Side-chain swaps in a minibinder against Flavobacterium glutaredoxin

The surface this binder covers on Flavobacterium glutaredoxin is made of an exposed loop and a neighboring helix. The loop offers backbone for hydrogen bonding, the helix presents leucines flanked by basic residues, and an aspartate sits to one side. The 64-residue minibinder lays its first strand along the loop and rests side chains from its second and third strands on the helix.

Target sequence: MNYRILFVCLSLLLSGYVGAQTPVQATPTQPAQEQVIRIYGSADCHYCIDAKAYLDQRKIPYLFFDIDRDPEALREMLAKLKQAGMPTYGIAIPVVEKKGELFMNNIPFEDFLKKLD

Starting binder sequence: WKVIVAIVGPLTPAARREAEALRDRVNAHPDYEAPMFFLPYGDDPSGRNGWMLVDIRRRPGAPQ

Computed backbone of the complex, before any changes:
Amino acid sequence: MNYRILFVCLSLLLSGYVGAQTPVQATPTQPAQEQVIRIYGSADCHYCIDAKAYLDQRKIPYLFFDIDRDPEALREMLAKLKQAGMPTYGIAIPVVEKKGELFMNNIPFEDFLKKLD
Amino acid sequence: WKVIVAIVGPLTPAARREAEALRDRVNAHPDYEAPMFFLPYGDDPSGRNGWMLVDIRRRPGAPQ
């Protein structure tokens, strides 16, 4: 039995998955905030802990948003996924925004970590 | 380990039933639980539009 986001999916067929975040609107004056890796996850999720450790070891800066404790962080993550046209019927944390790309831990974890470089 | 299923749209009995079915299926597993809740959009005055969330996670104390 498939539960349905069907009517929403039908709307999305017209425009929702156009993933060309054309870089024309990228404002170069915000490099520190928009180029800093943003991680949405849970403090006690081992994949989130490992992702943070991976970045710490490489001295790559990031911001961590705890979606279990901060409803605004959860709302922000969900809104970004919707804006990016990504499906929300299987959100695997951590969800990461890096240089305008939004991706999640739904590939082999070692490949996911390599995307953080 | 954590996976979130978010059902977009108005809070309808059908959407609630689908979320509840998923929650019940996950809760049948001894190591996982899936509390569900509704998170309205912050800018929706009706309060009926938002995310019906099923938060699939490992039970406290379950083995790795």

All structures and binding effects here are computed, and nothing has been measured. Each design makes one swap in the incumbent, meaning the best binder so far, and is compared with it.

The first design is Lys2Arg, in the binder's N-terminal loop, where the lysine forms a salt bridge with target Asp68 and leans on target Ile93. It is predicted to bind better and becomes the incumbent. Arginine keeps the salt bridge, though the Ile93 contact is absent in this model. Its broad guanidinium group may meet the carboxylate with better geometry than lysine's amine does.

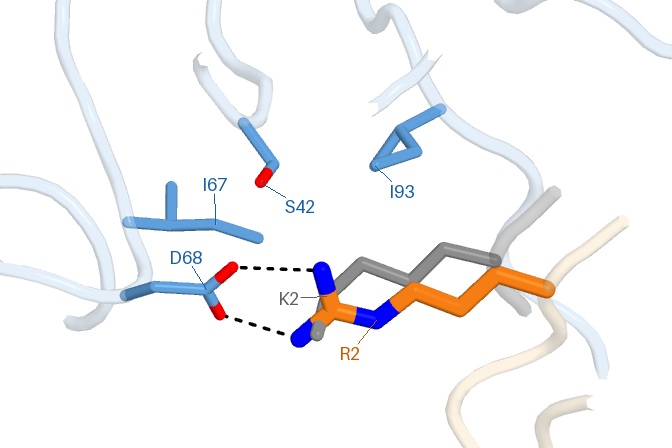
Lys2Arg, with the old side chain in gray, the new one in orange, and target Ser42, Ile67, Asp68 and Ile93 in blue. These views use one predicted model apiece and draw its polar contacts as dashes; a bond that most other predictions lack is treated as absent in the text.

Ile4Phe changes a first-strand residue that makes backbone hydrogen bonds with target Gly90 and Ile91 and rests against the latter. The design is predicted to bind worse, so isoleucine stays. The ring reaches target Ile67, Ile91 and Ile93, but the Gly90 bond goes. Binder Trp51 also trades target Lys82 and Thr88 for Ala79, while binder Tyr41 gains a hydrogen bond to that lysine. The added bulk may be disturbing the fit elsewhere.

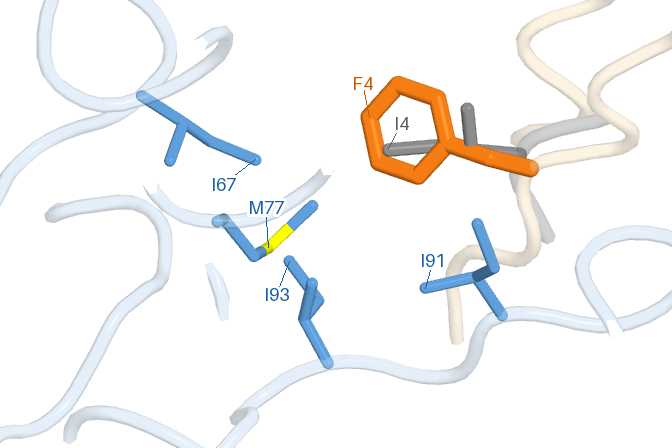
Ile4Phe beside target Ile67, Met77, Ile91 and Ile93.

Trp1Gln replaces the binder's terminal tryptophan, which lies against target Tyr47 in the starting model but has no stable partner in the incumbent. Predicted binding improves, and the swap is carried forward. Glutamine only brushes target His46 and Tyr47, so the benefit may come from having a polar residue where a large ring finds little to bury itself against.

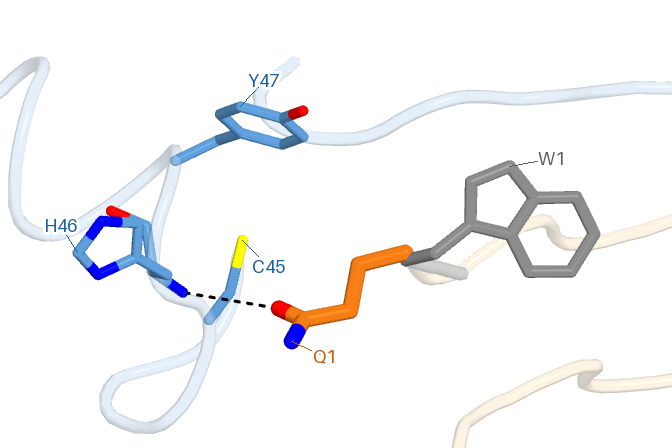
Trp1Gln near target Cys45, His46 and Tyr47.

On the binder's second strand, Leu39Tyr alters a leucine seated against Leu74 and Arg75 of the target helix. This design is predicted to bind far worse and is dropped. It cannot be placed reliably on the target, so there are no new contacts to interpret. A rigid ring fitting poorly in the leucine's space is only a guess.

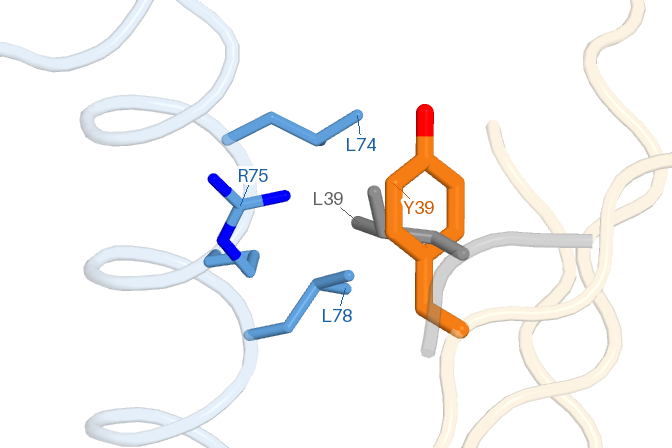
Leu39Tyr with target Leu74, Arg75 and Leu78.

Ile4Leu exchanges the first-strand isoleucine, which meets target Ile91 through both backbone and side chain, for its isomer. Predicted binding is about the same, and the incumbent stands. Leucine preserves those contacts and adds a backbone bond to target Gly90. The position seems to accept a different branching pattern more readily than an aromatic ring.

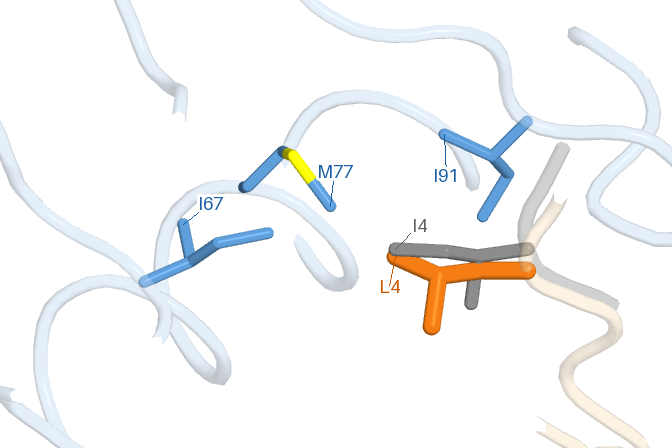
Ile4Leu beside target Ile67, Met77 and Ile91.

Arg2Lys puts lysine back where the binder's arginine now pairs with target Asp68 and touches target Ile93. The result is predicted to bind far worse, so arginine remains. Lysine makes the same contacts, which leaves the size of the drop unexplained locally. Further along, binder Ile4 loses its packing against target Ile91 and binder Ala6 loses a hydrogen bond to target Thr88, although Ala6 and binder Val8 gain contact with that threonine. The strand may be seated differently.

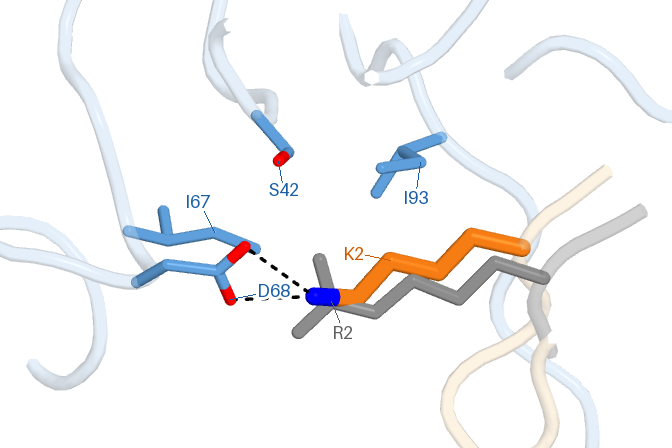
Arg2Lys among target Ser42, Ile67, Asp68 and Ile93.

Leu39Ala shortens the binder side chain that lies on target Leu74 and Arg75 to a methyl group. It is predicted to bind far worse and is not kept. Alanine reaches neither residue and only grazes target Leu78, probably leaving a gap where leucine covers the helix.

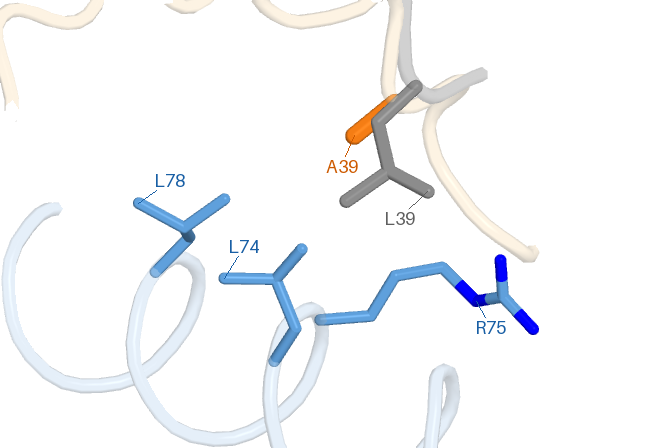
Leu39Ala facing target Leu74, Arg75 and Leu78.

Nearby on the second strand, Phe37Ser replaces a ring that rests on target Leu74. This design is predicted to bind better and takes over as the incumbent. Serine has no lasting contact with the target. Binder Ile4 gains a backbone bond to target Gly90, while binder Leu53 eases away from target Leu78. Removing the ring may let the sheet settle against the loop, but that explanation is indirect.

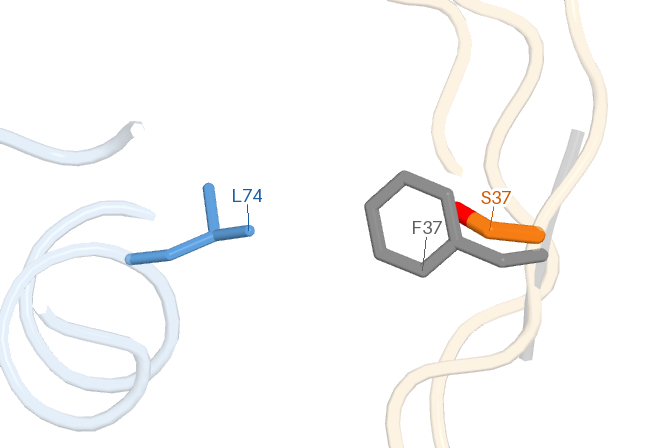
Phe37Ser next to target Leu74.

Glu18Val sits in the binder's first helix, where the glutamate has only a glancing contact with target Tyr89. The prediction is essentially unchanged, and glutamate stays. Valine finds no steady partner. The bond from binder Ile4 to target Gly90 and the contact of binder Ile7 with target Tyr89 disappear, and binder Asp55 comes near target Asp68. Apparently these shifts can occur at little cost.

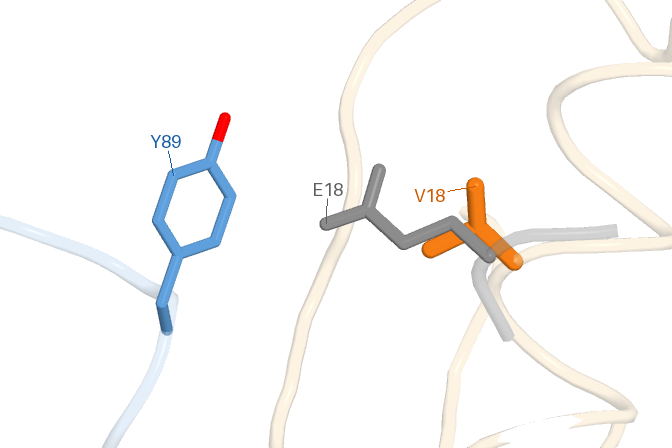
Glu18Val with target Tyr89.

In the first strand, Val3Leu lengthens a side chain lying over target Gly90. The design is predicted to bind about as well as the incumbent, which is retained. Leucine covers the same glycine while the binder shifts its position, suggesting that the extra carbon is accommodated without adding anything useful.

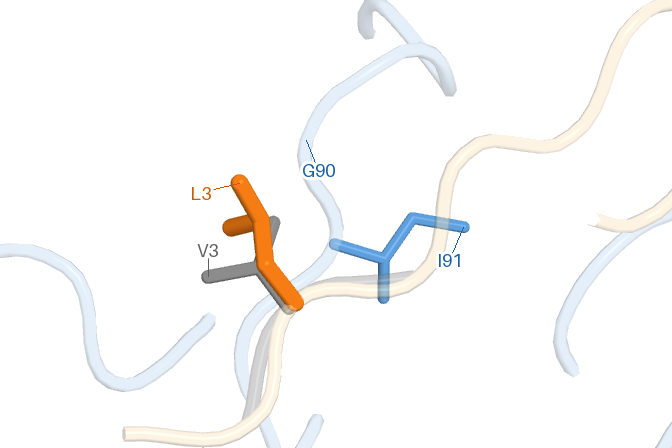
Val3Leu alongside target Gly90 and Ile91.

Ala6Gly removes the methyl from a first-strand residue whose backbone hydrogen bonds to target Thr88. Predicted binding is far worse, and alanine is kept. The hydrogen bonds survive, and binder Ile7 loses contact with target Tyr89, as it also does in the neutral Glu18Val design. A likelier cause is glycine's flexibility, which makes a strand more costly to hold in shape.

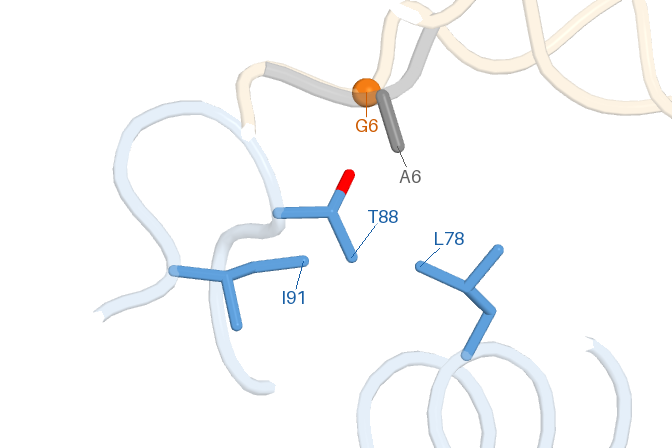
Ala6Gly near target Leu78, Thr88 and Ile91.

Arg48Glu reverses the charge of a binder loop residue that has no regular contact with the target. It makes no appreciable difference to predicted binding and is not carried forward. Glutamate has no partner either, so the position is probably too remote for its charge to matter.

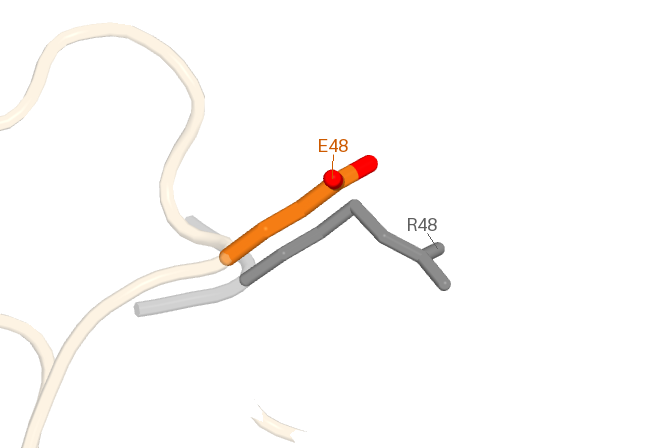
Arg48Glu, with no target residue near enough to be drawn.

Gln1Trp returns tryptophan to the binder's terminus, where glutamine now sits against target Tyr47. This design is predicted to bind far worse, so glutamine stays. Tryptophan finds no stable seat, and the binder's Ile4 and Ile7 lose their respective contacts with target Gly90 and Tyr89. The swaps in both directions suggest that the smaller, polar residue suits this edge better.

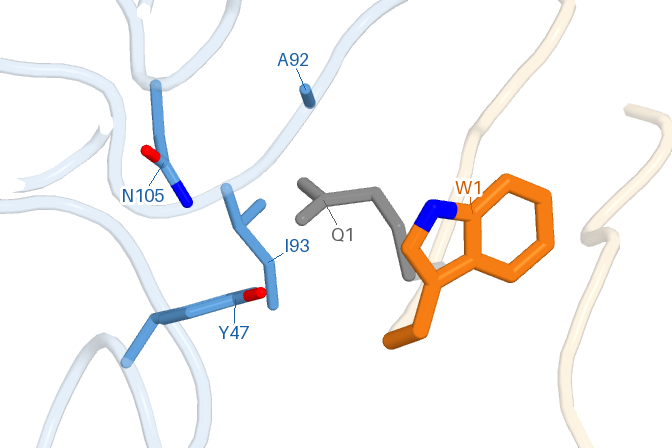
Gln1Trp with target Tyr47, Ala92, Ile93 and Asn105.

On the third strand, Leu53Phe enlarges a binder residue that only skims target Leu74 and Leu78. It is predicted to bind far worse and is set aside. The ring does press on Leu74, while binder Ile7 leaves target Tyr89 and binder Asp55 nears the like-charged target Asp68. Since Glu18Val tolerates both of those shifts, crowding between sheet and helix may be the larger problem.

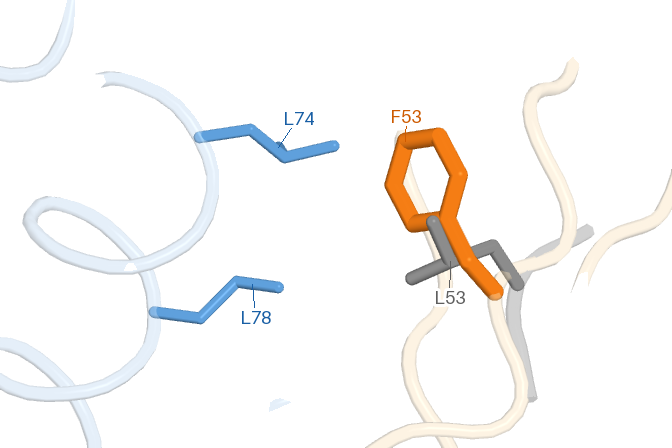
Leu53Phe facing target Leu74 and Leu78.

Arg2Lys comes up again, now with Ser37 in the binder and the arginine still paired with target Asp68. Once more the lysine version is predicted to bind far worse and is discarded. It keeps the salt bridge and touches target Ile93, with the same changes at binder Ile7 and Asp55 as in the previous design. The contacts explain little, but the consistent preference points to the shape of the charged group.

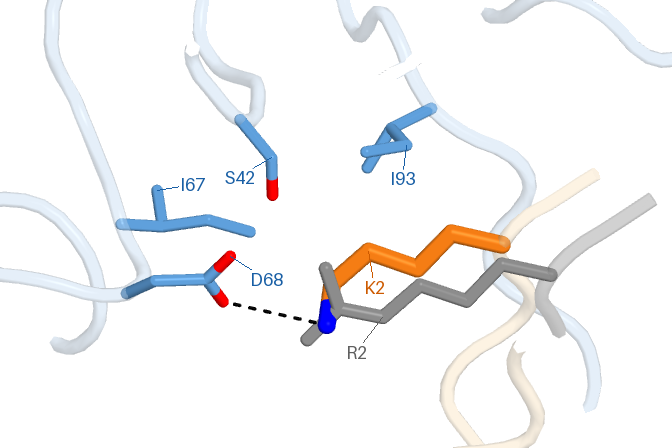
Arg2Lys beside target Ser42, Ile67, Asp68 and Ile93.

Val8Glu puts an acid on the binder's first strand, where valine only just reaches target Lys82. The design is predicted to bind better and becomes the incumbent. Glutamate lies along the lysine and forms a salt bridge with it. That pairing probably accounts for the gain, which comes even though binder Ile4 loses its bond to target Gly90 and its packing against target Ile91.

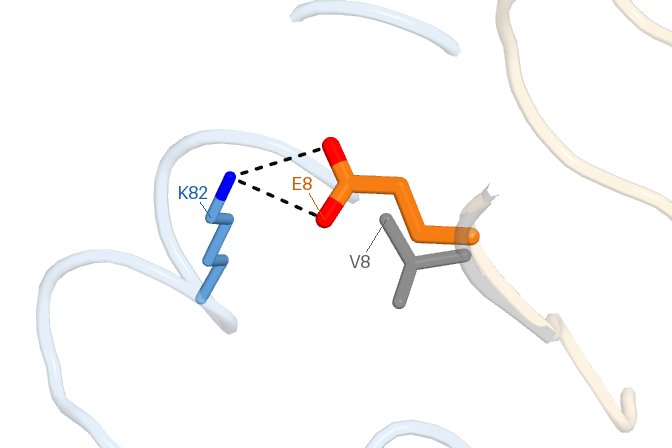
Val8Glu next to target Lys82.

Trp51Val changes a third-strand tryptophan that spans target Leu78, Lys82 and Thr88. Binding is predicted to be far worse, and the incumbent holds. Valine retains only Leu78. The broad indole probably matters because it bridges the target's helix and loop, a distance valine cannot cover.

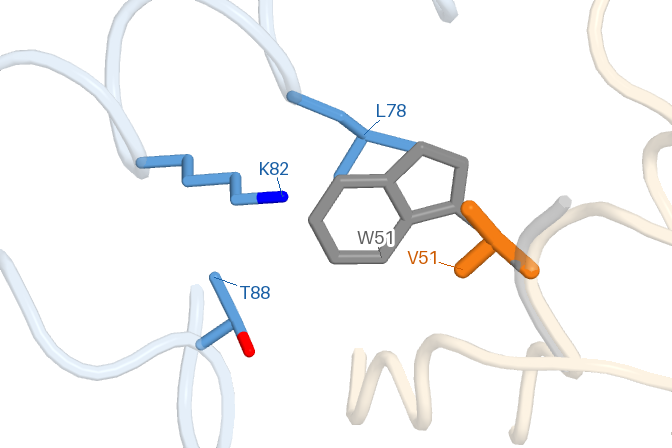
Trp51Val among target Leu78, Lys82 and Thr88.

Leu39Trp places an indole where the binder's leucine meets target Leu74 and Arg75. It is predicted to bind worse, so leucine remains. Tryptophan keeps Leu74 but exchanges Arg75 for target Pro71. Binder Ile4 and Leu53 gain packing against target Ile91 and Leu74 respectively, which apparently does not make up for leucine's fit on the helix.

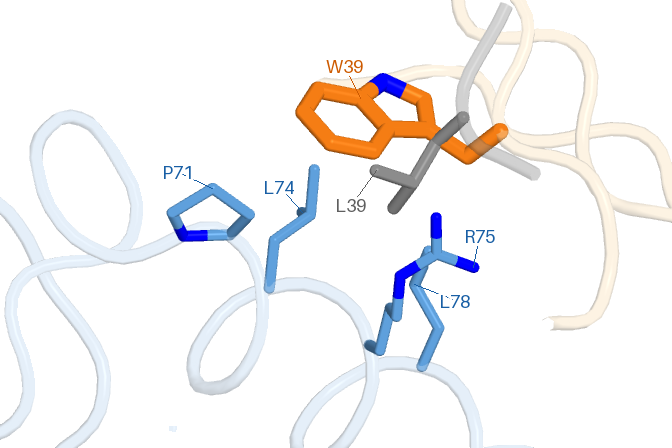
Leu39Trp with target Pro71, Leu74, Arg75 and Leu78.

Leu39His tries a smaller, polar ring in place of the same leucine against target Leu74 and Arg75. This too is predicted to bind worse and is not adopted. Histidine touches only Leu74, and the backbone of binder Pro40 loses its hydrogen bond to target Arg75, although binder Ile4 and Leu53 make the same gains as with tryptophan. A poorer hold on Arg75 is a plausible cause.

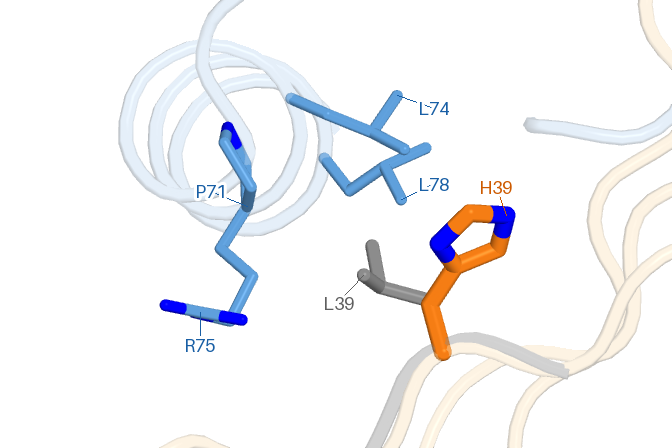
Leu39His facing target Pro71, Leu74, Arg75 and Leu78.

The best design overall is the one produced by Val8Glu, which also carries Trp1Gln, Lys2Arg and Phe37Ser. It is predicted to bind far better than the starting binder, and its interface is modelled with confidence.

Final binder sequence: QRVIVAIEGPLTPAARREAEALRDRVNAHPDYEAPMSFLPYGDDPSGRNGWMLVDIRRRPGAPQ

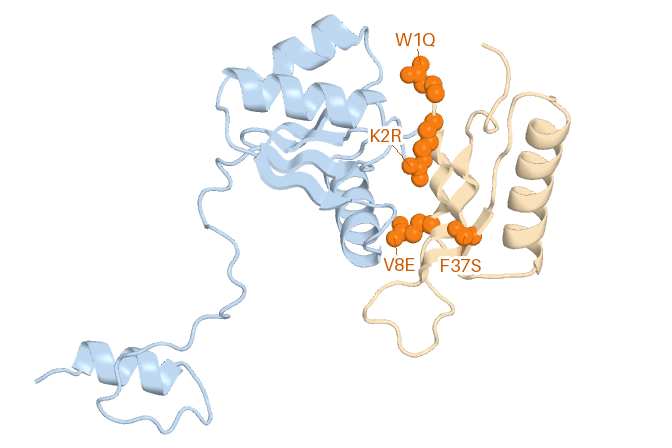
The final complex, with the target in pale blue, the binder in pale orange, and side chains that differ from the start as orange spheres.

For this target, the predictions favor a binder strand that pairs with the exposed loop, with the backbones of binder Ile4 and Ala6 bonded to target Ile91 and Thr88, and binder Val3 and Val5 covering target Gly90 and Tyr89. Aliphatic side chains suit this stretch, and leucine is tolerated at binder positions 3 and 4. Complementary charges flank it, with binder Arg2 on target Asp68 and binder Glu8 on target Lys82. Against the helix, the predictions favor leucine at binder position 39 for target Leu74 and Arg75, and a broad tryptophan at binder position 51 for target Leu78, Lys82 and Thr88.

In the binder, the predictions argue against lysine at position 2, glycine at 6, and shrinking the side chains at 39 or 51. They also disfavor the aromatic rings tried at 4, 39 and 53, and prefer glutamine at 1 and serine at 37 to the rings they replace. Aromatic bulk is favored at position 51, where it spans helix and loop, but elsewhere touching more of the target is no guarantee of better predicted binding.